The target was a VapC family toxin from a type II toxin-antitoxin system of a Candidatus Pacearchaeota archaeon. Its site was a mostly helical surface, with hydrophobic side chains bordered by glutamates and short stretches of strand.

Target sequence: MEDSVCLDTDILIDLLRNKQEVVKWINENQEKVTLATTIINVFELYCGIYNYEFPEKKIEAVEELLSTLIILDLSLDIVQNASKEYGKLRKEGQLIGNEDLLIGATAFSAGFVLKTNNKKHFERIKGLKLI

The starting design was a 77-residue minibinder: MTPREIVVAIERNGREGFIFGQQIAAAPDAPGAEEAAEELREMTLETLAAIAIYAELFPEYRERLLRLERALRRRLQ

Modelled complex:
Amino acid sequence: MEDSVCLDTDILIDLLRNKQEVVKWINENQEKVTLATTIINVFELYCGIYNYEFPEKKIEAVEELLSTLIILDLSLDIVQNASKEYGKLRKEGQLIGNEDLLIGATAFSAGFVLKTNNKKHFERIKGLKLI
Amino acid sequence: MTPREIVVAIERNGREGFIFGQQIAAAPDAPGAEEAAEELREMTLETLAAIAIYAELFPEYRERLLRLERALRRRLQ
């Protein structure tokens, strides 16, 4: 049973858009699991927001959602491990985006399962559990 | 309950309020919208009251709780 679930950026966006499948999943699971996201997901979310014409209201909703989640930080160990994984994936011709690599490494280091709609990229990170 | 469990429960209550608030905003003219807004306000005030107590009792969680407090106070504006 997953006790700790990290929400990827696409899941956070779905929740901000009130997508019913994600809302239902949160309502059904949030008493059973600890919910988090990573500081890299936070960065991606704000970057996406600044593409909107009226970012002030979007920023407030993002701040409110994020205030209800654990924010998993980067560390030197996480960055070093992610860099080793980067080199391995580059040699294998299996590169993923730098942000996805850092997200996966952060979630893995914290022992979190990653909830994402983008499993094909993250499954290249060995040891990371996905839902 | 442990301090961690209490803080996670407070954050969960805040998240329930966020989801409820999104639903209210999506249907502002629906029957019962004013009553739902009042309920959200009451939930928010109760969560703020819990933060006021536990931010002082759990120094290691204070910054997390204060981040939630700021968001909740903005919700009441």

The binder met this surface with helices 1 and 3. All structures and binding effects described here were computed, not measured. Each variant was made from, and compared with, the best design so far, called the template.

## Variant 1: E11→F

Binder E11, on helix 1, rested against target T68. The model said that E11→F greatly weakened the interface. The ring still touched T68, but binder A71 lost contact with target E64. A bulky nonpolar group probably suited this spot poorly.

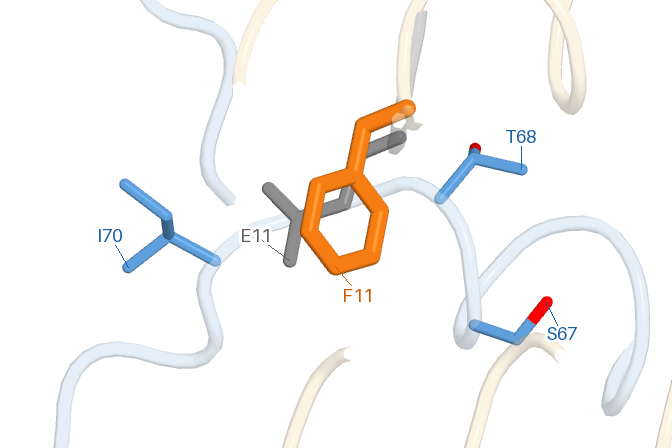
E11→F near target S67, T68 and I70, with the old side chain gray, the new one orange and target residues blue. The close-ups each come from a single predicted structure, whose polar contacts are dashed; the text follows the consensus of the predictions, so the two can differ.

## Variant 2: N13→H

Binder N13, also on helix 1, had no lasting contact with the target. My guess from the prediction was that N13→H left binding about unchanged. Histidine found no partner either, which likely explained the indifference, and the template kept N13.

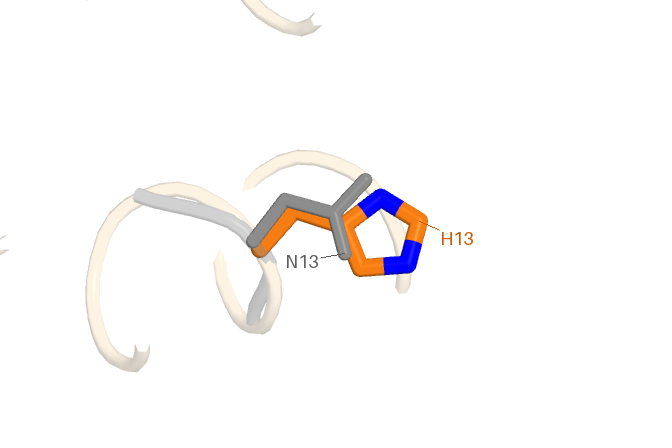
N13→H, with no target residue near enough to draw.

## Variant 3: R64→V

On helix 3, binder R64 lay against target I70. With R64→V applied, binding was expected to weaken sharply. The binder could no longer be placed reliably. Valine may have lacked arginine's reach or charge, though the I70 contact hardly explained so large a loss.

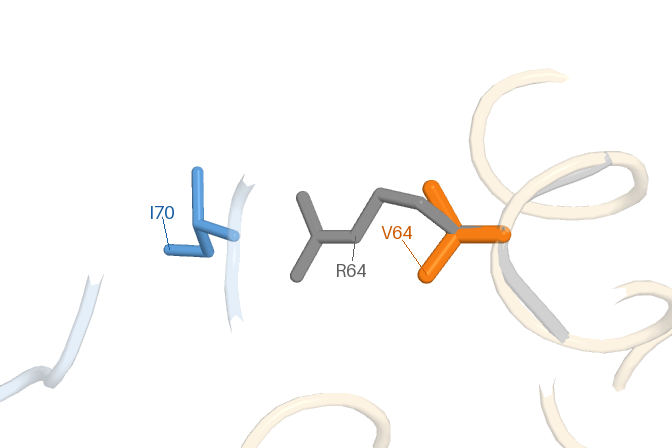
R64→V laid onto the template's pose, beside target I70.

## Variant 4: R64→Y

R64→Y put a large aromatic where the same arginine had met target I70. The model indicated a much weaker interface. Again no dependable binding mode emerged, suggesting that bulk could not replace a flexible, positive side chain.

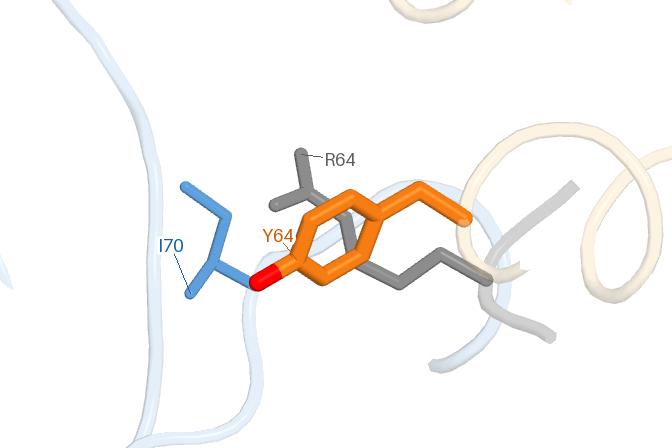
R64→Y beside target I70.

## Variant 5: R15→G

Binder R15, on helix 1, leaned on target L35 and T68 and hydrogen-bonded to Q30 and the T68 backbone. My reading of the prediction was that R15→G weakened binding severely. The complex had no convincing arrangement. Glycine removed the entire side chain and may also have loosened the helix.

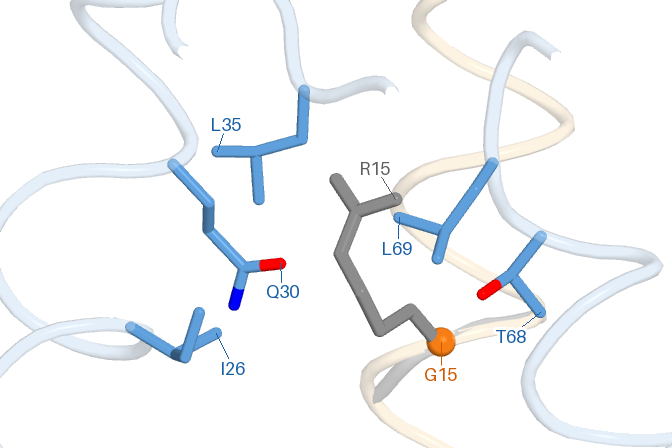
R15→G laid onto the template's pose, among target I26, Q30, L35, T68 and L69.

## Variant 6: R75→H

Near the end of helix 3, binder R75 formed a salt bridge with target E64. Once R75→H was made, the predicted interface was far weaker. The binder's placement became uncertain, plausibly because histidine, shorter and mostly neutral, could not sustain that charge pair.

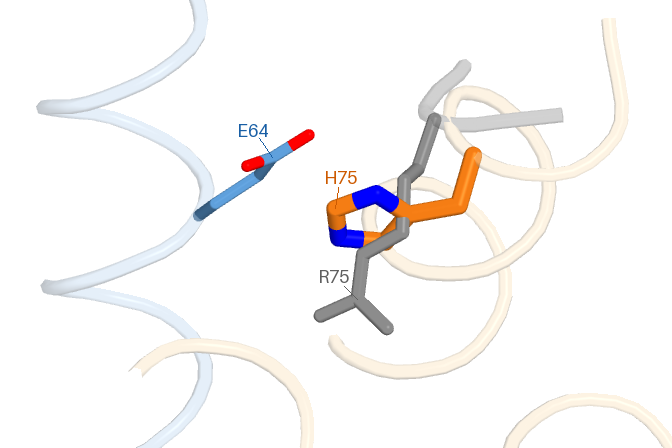
R75→H beside target E64.

## Variant 7: V8→L

Binder V8, on helix 1, made no consistent target contact. The model said that V8→L strengthened the interface. Leucine just grazed target T34 and I70, so its extra length probably brought the strands within reach. This variant became the template.

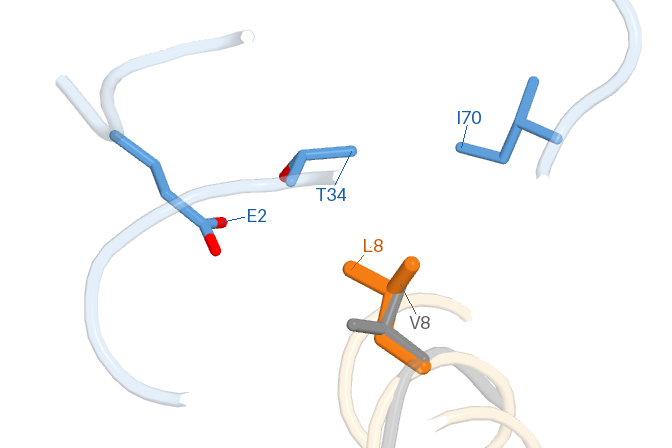
V8→L near target E2, T34 and I70.

## Variant 8: E11→Q

E11→Q neutralized the binder glutamate lying against target T68. My guess, going by the computation, was that it strengthened binding. Glutamine kept that contact and hydrogen-bonded to the backbone of target S67 and L69, while binder L8 settled onto target T34 and I70. The likely reason was that an amide can donate hydrogen bonds to backbone carbonyls, which a carboxylate cannot. Q11 joined L8 in the template.

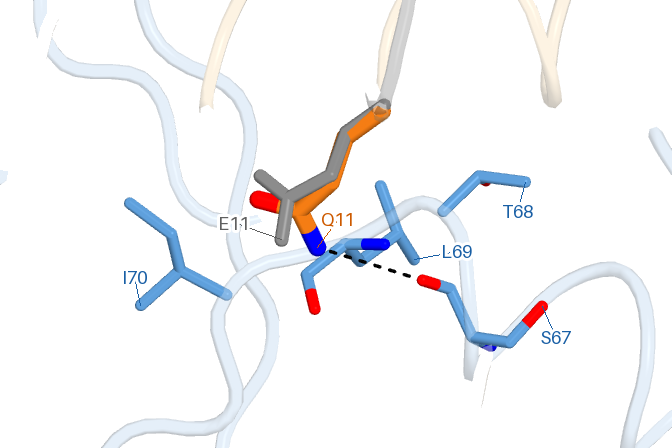
E11→Q beside target S67, T68, L69 and I70.

## Variant 9: R15→Y

Binder R15 spanned target Q30, L35 and T68. With R15→Y applied, the hold on the target was expected to weaken greatly. No trustworthy pose was found. A rigid ring presumably could not reproduce arginine's combination of a flexible stem and a hydrogen-bonding tip.

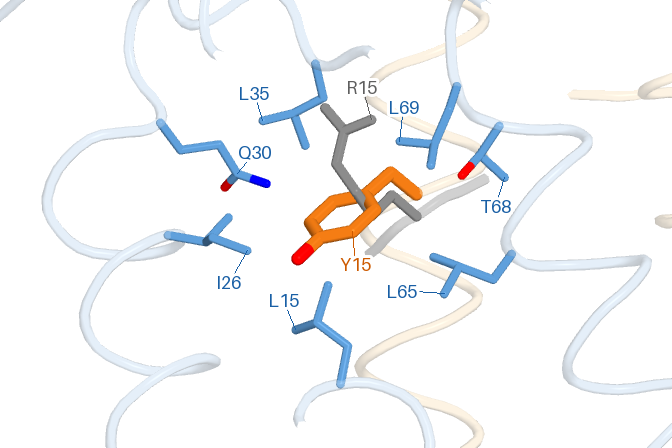
R15→Y among target residues including Q30, L35 and T68.

## Variant 10: F58→Y

Binder F58 sat in a loop without regularly touching the target. According to the model, F58→Y left the interface about as strong as before. Tyrosine also stayed clear, so its hydroxyl apparently added nothing. Binder R67 lost its packing against target S67 at no evident cost, and the edit was not kept.

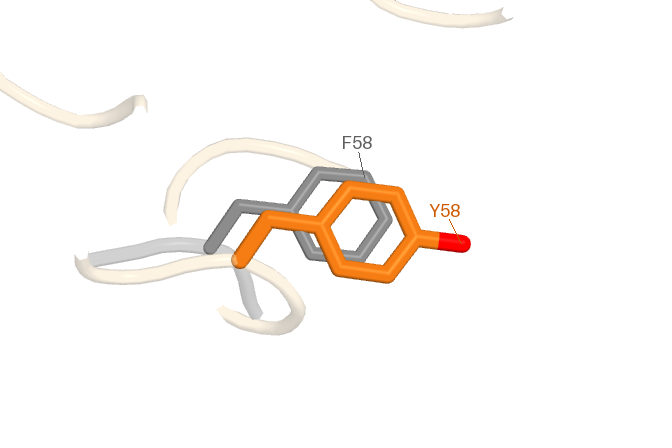
F58→Y, with no target residue close enough to show.

## Variant 11: R74→T

On helix 3, binder R74 touched target E60 and formed a salt bridge with E63. I took the prediction to mean that R74→T left binding much the same. Threonine kept only the E60 contact; elsewhere, binder F18 gained target L16 and binder R67 slipped off target S67. The bridge therefore seemed dispensable, though the template retained R74.

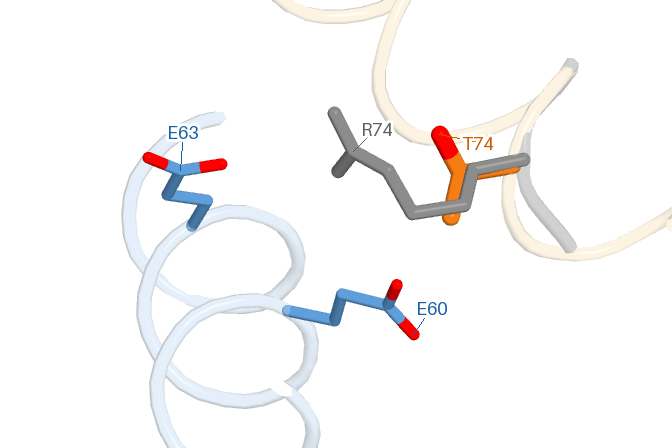
R74→T near target E60 and E63.

## Variant 12: E16→H

Binder E16, on helix 1, held its negative charge close to target E31. When E16→H was applied, predicted binding persisted essentially unchanged. Histidine lay against target Q30, and binder R12 gained a salt bridge to target E31. Relieving the repulsion was apparently not enough, and the template stayed as it was.

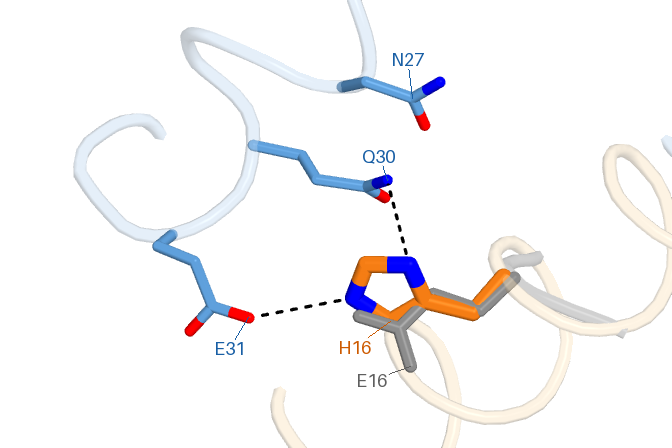
E16→H near target N27, Q30 and E31.

## Variant 13: R75→E

R75→E reversed the charge of the binder residue paired with target E64. The model said that the interface weakened drastically. It found no settled placement, probably because attraction had become repulsion. As with histidine, the loss pointed to a need for positive charge here.

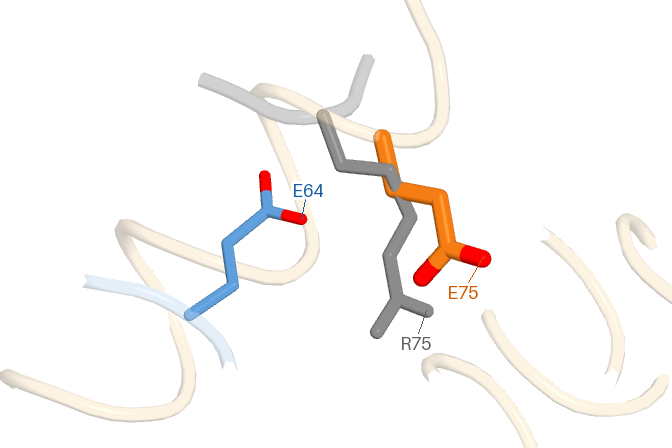
R75→E beside target E64.

## Variant 14: E16→K

E16→K reversed the charge of the binder glutamate near target E31. My guess from the modelling was that it strengthened binding. Lysine rested on target Q30 and formed a salt bridge with E31. Binder R12 also bridged to E31, while binder R67 lost its packing on target S67. Histidine had produced the R12 bridge without benefit, so lysine's own charge pair likely made the difference. K16 was carried forward.

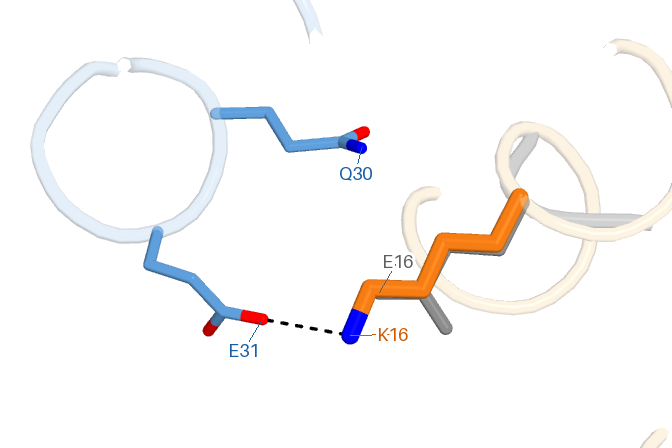
E16→K beside target Q30 and E31.

## Variant 15: Q22→M

In this template, binder Q22 on helix 1 hydrogen-bonded to the backbone of target L15 and touched N18. With Q22→M in place, binding was expected to hold roughly steady. Methionine lay against both residues, while binder I19 lost target L15. New packing perhaps offset the losses, and the template kept Q22.

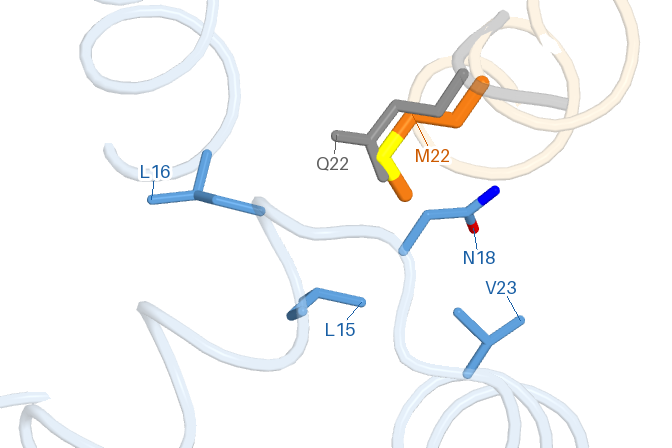
Q22→M near target L15, L16, N18 and V23.

## Variant 16: Q22→Y

Q22→Y placed a ring where the binder's glutamine had met target L15 and N18. The model reported a weaker interface. Tyrosine hydrogen-bonded instead to target E64 and the A61 backbone, and binder F18 traded target A61 and L65 for T68. Disturbing that hydrophobic packing probably cost more than the new bonds returned.

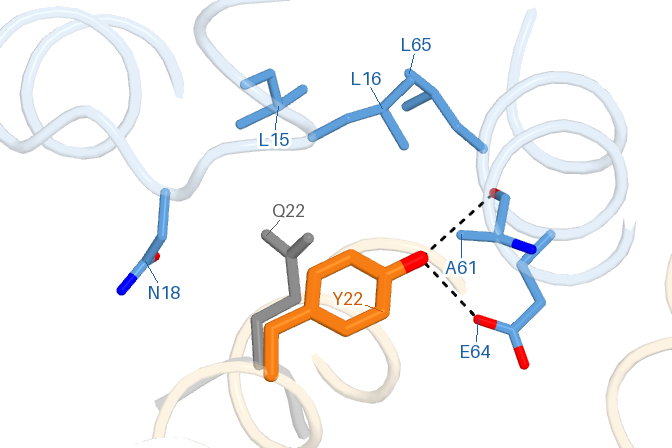
Q22→Y among target L15, L16, N18, A61, E64 and L65.

## Variant 17: R15→Q

R15→Q put a shorter, neutral side chain where binder R15 engaged target Q30, L35 and T68. I read the prediction as a large loss of binding. Glutamine preserved the L35 and T68 contacts, including the backbone bond, but missed Q30. Binder L8 lost target I70, and binder Q11 lost target S67 and T68. New bonds from binder R12 and Q22 to the target backbone did not compensate. Arginine's full span seemed to keep helix 1 seated.

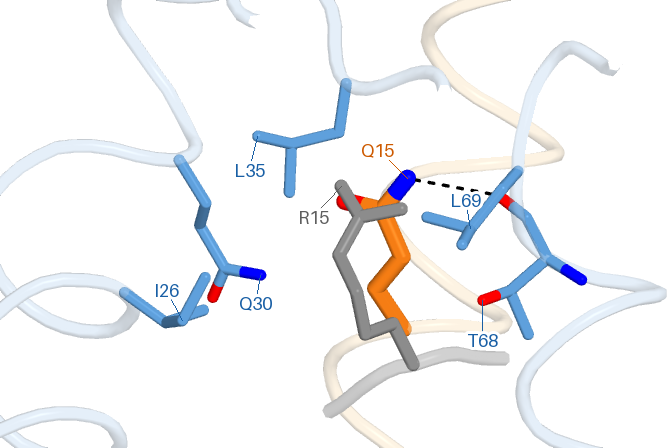
R15→Q among target I26, Q30, L35, T68 and L69.

## Variant 18: Q11→L

Binder Q11 touched target T68 and bonded to the backbone on either side. When Q11→L was applied, the computed interface weakened. Leucine kept the T68 contact, and binder R64 regained target I70, but the hydrogen bonds were gone. As with phenylalanine, a nonpolar group seemed a poor partner for this exposed backbone.

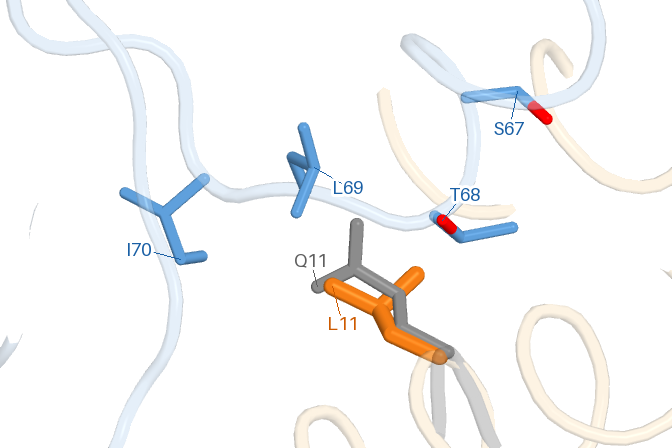
Q11→L beside target S67, T68, L69 and I70.

## Variant 19: L8→E

Binder L8 sat against target T34 and I70. The model said that L8→E left interface strength about intact. Glutamate gave up I70 but touched and hydrogen-bonded to T34, suggesting that reach mattered more here than hydrophobicity. The template kept leucine.

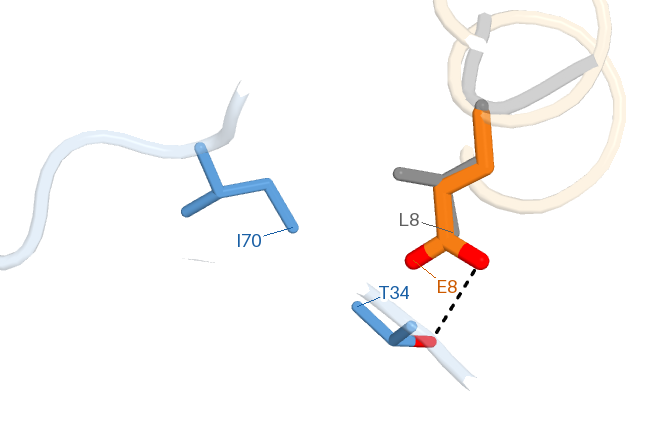
L8→E beside target T34 and I70.

## The resulting design

The best design carried V8→L/E11→Q/E16→K and was predicted to bind far better than the start, with a confidently modelled interface.

Final sequence: MTPREIVLAIQRNGRKGFIFGQQIAAAPDAPGAEEAAEELREMTLETLAAIAIYAELFPEYRERLLRLERALRRRLQ

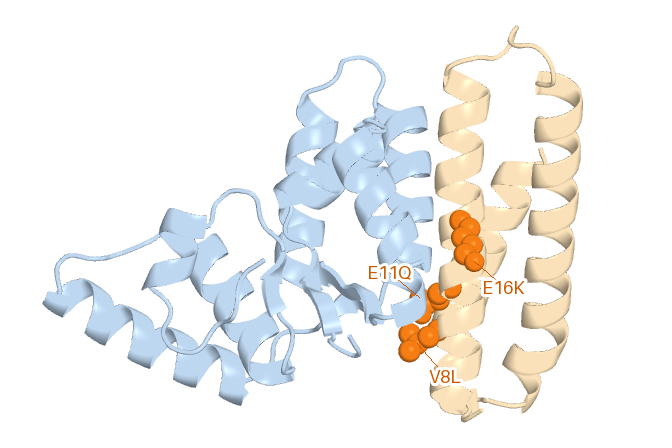
The final complex, with the target pale blue, the binder pale orange and side chains that differ from the start as orange spheres.

## What the target favored

On binder helix 1, the predictions favored arginine at 15, spanning target Q30 to T68, and glutamine at 11 for the target's backbone. They preferred lysine at 16, opposite target E31, and a side chain at 8 long enough to reach target T34. Binder F18 and I19 covered the hydrophobic patch, although neither was edited.

On helix 3, they favored arginine at 75, against target E64, and at 64, for reasons the contacts left unclear. Binder positions 13, 58 and 74 tolerated the edits tried, and 22 accepted methionine. The predictions argued against replacing binder R15, R64 or R75, putting nonpolar groups at 11, or introducing a ring at 22 that could unseat F18.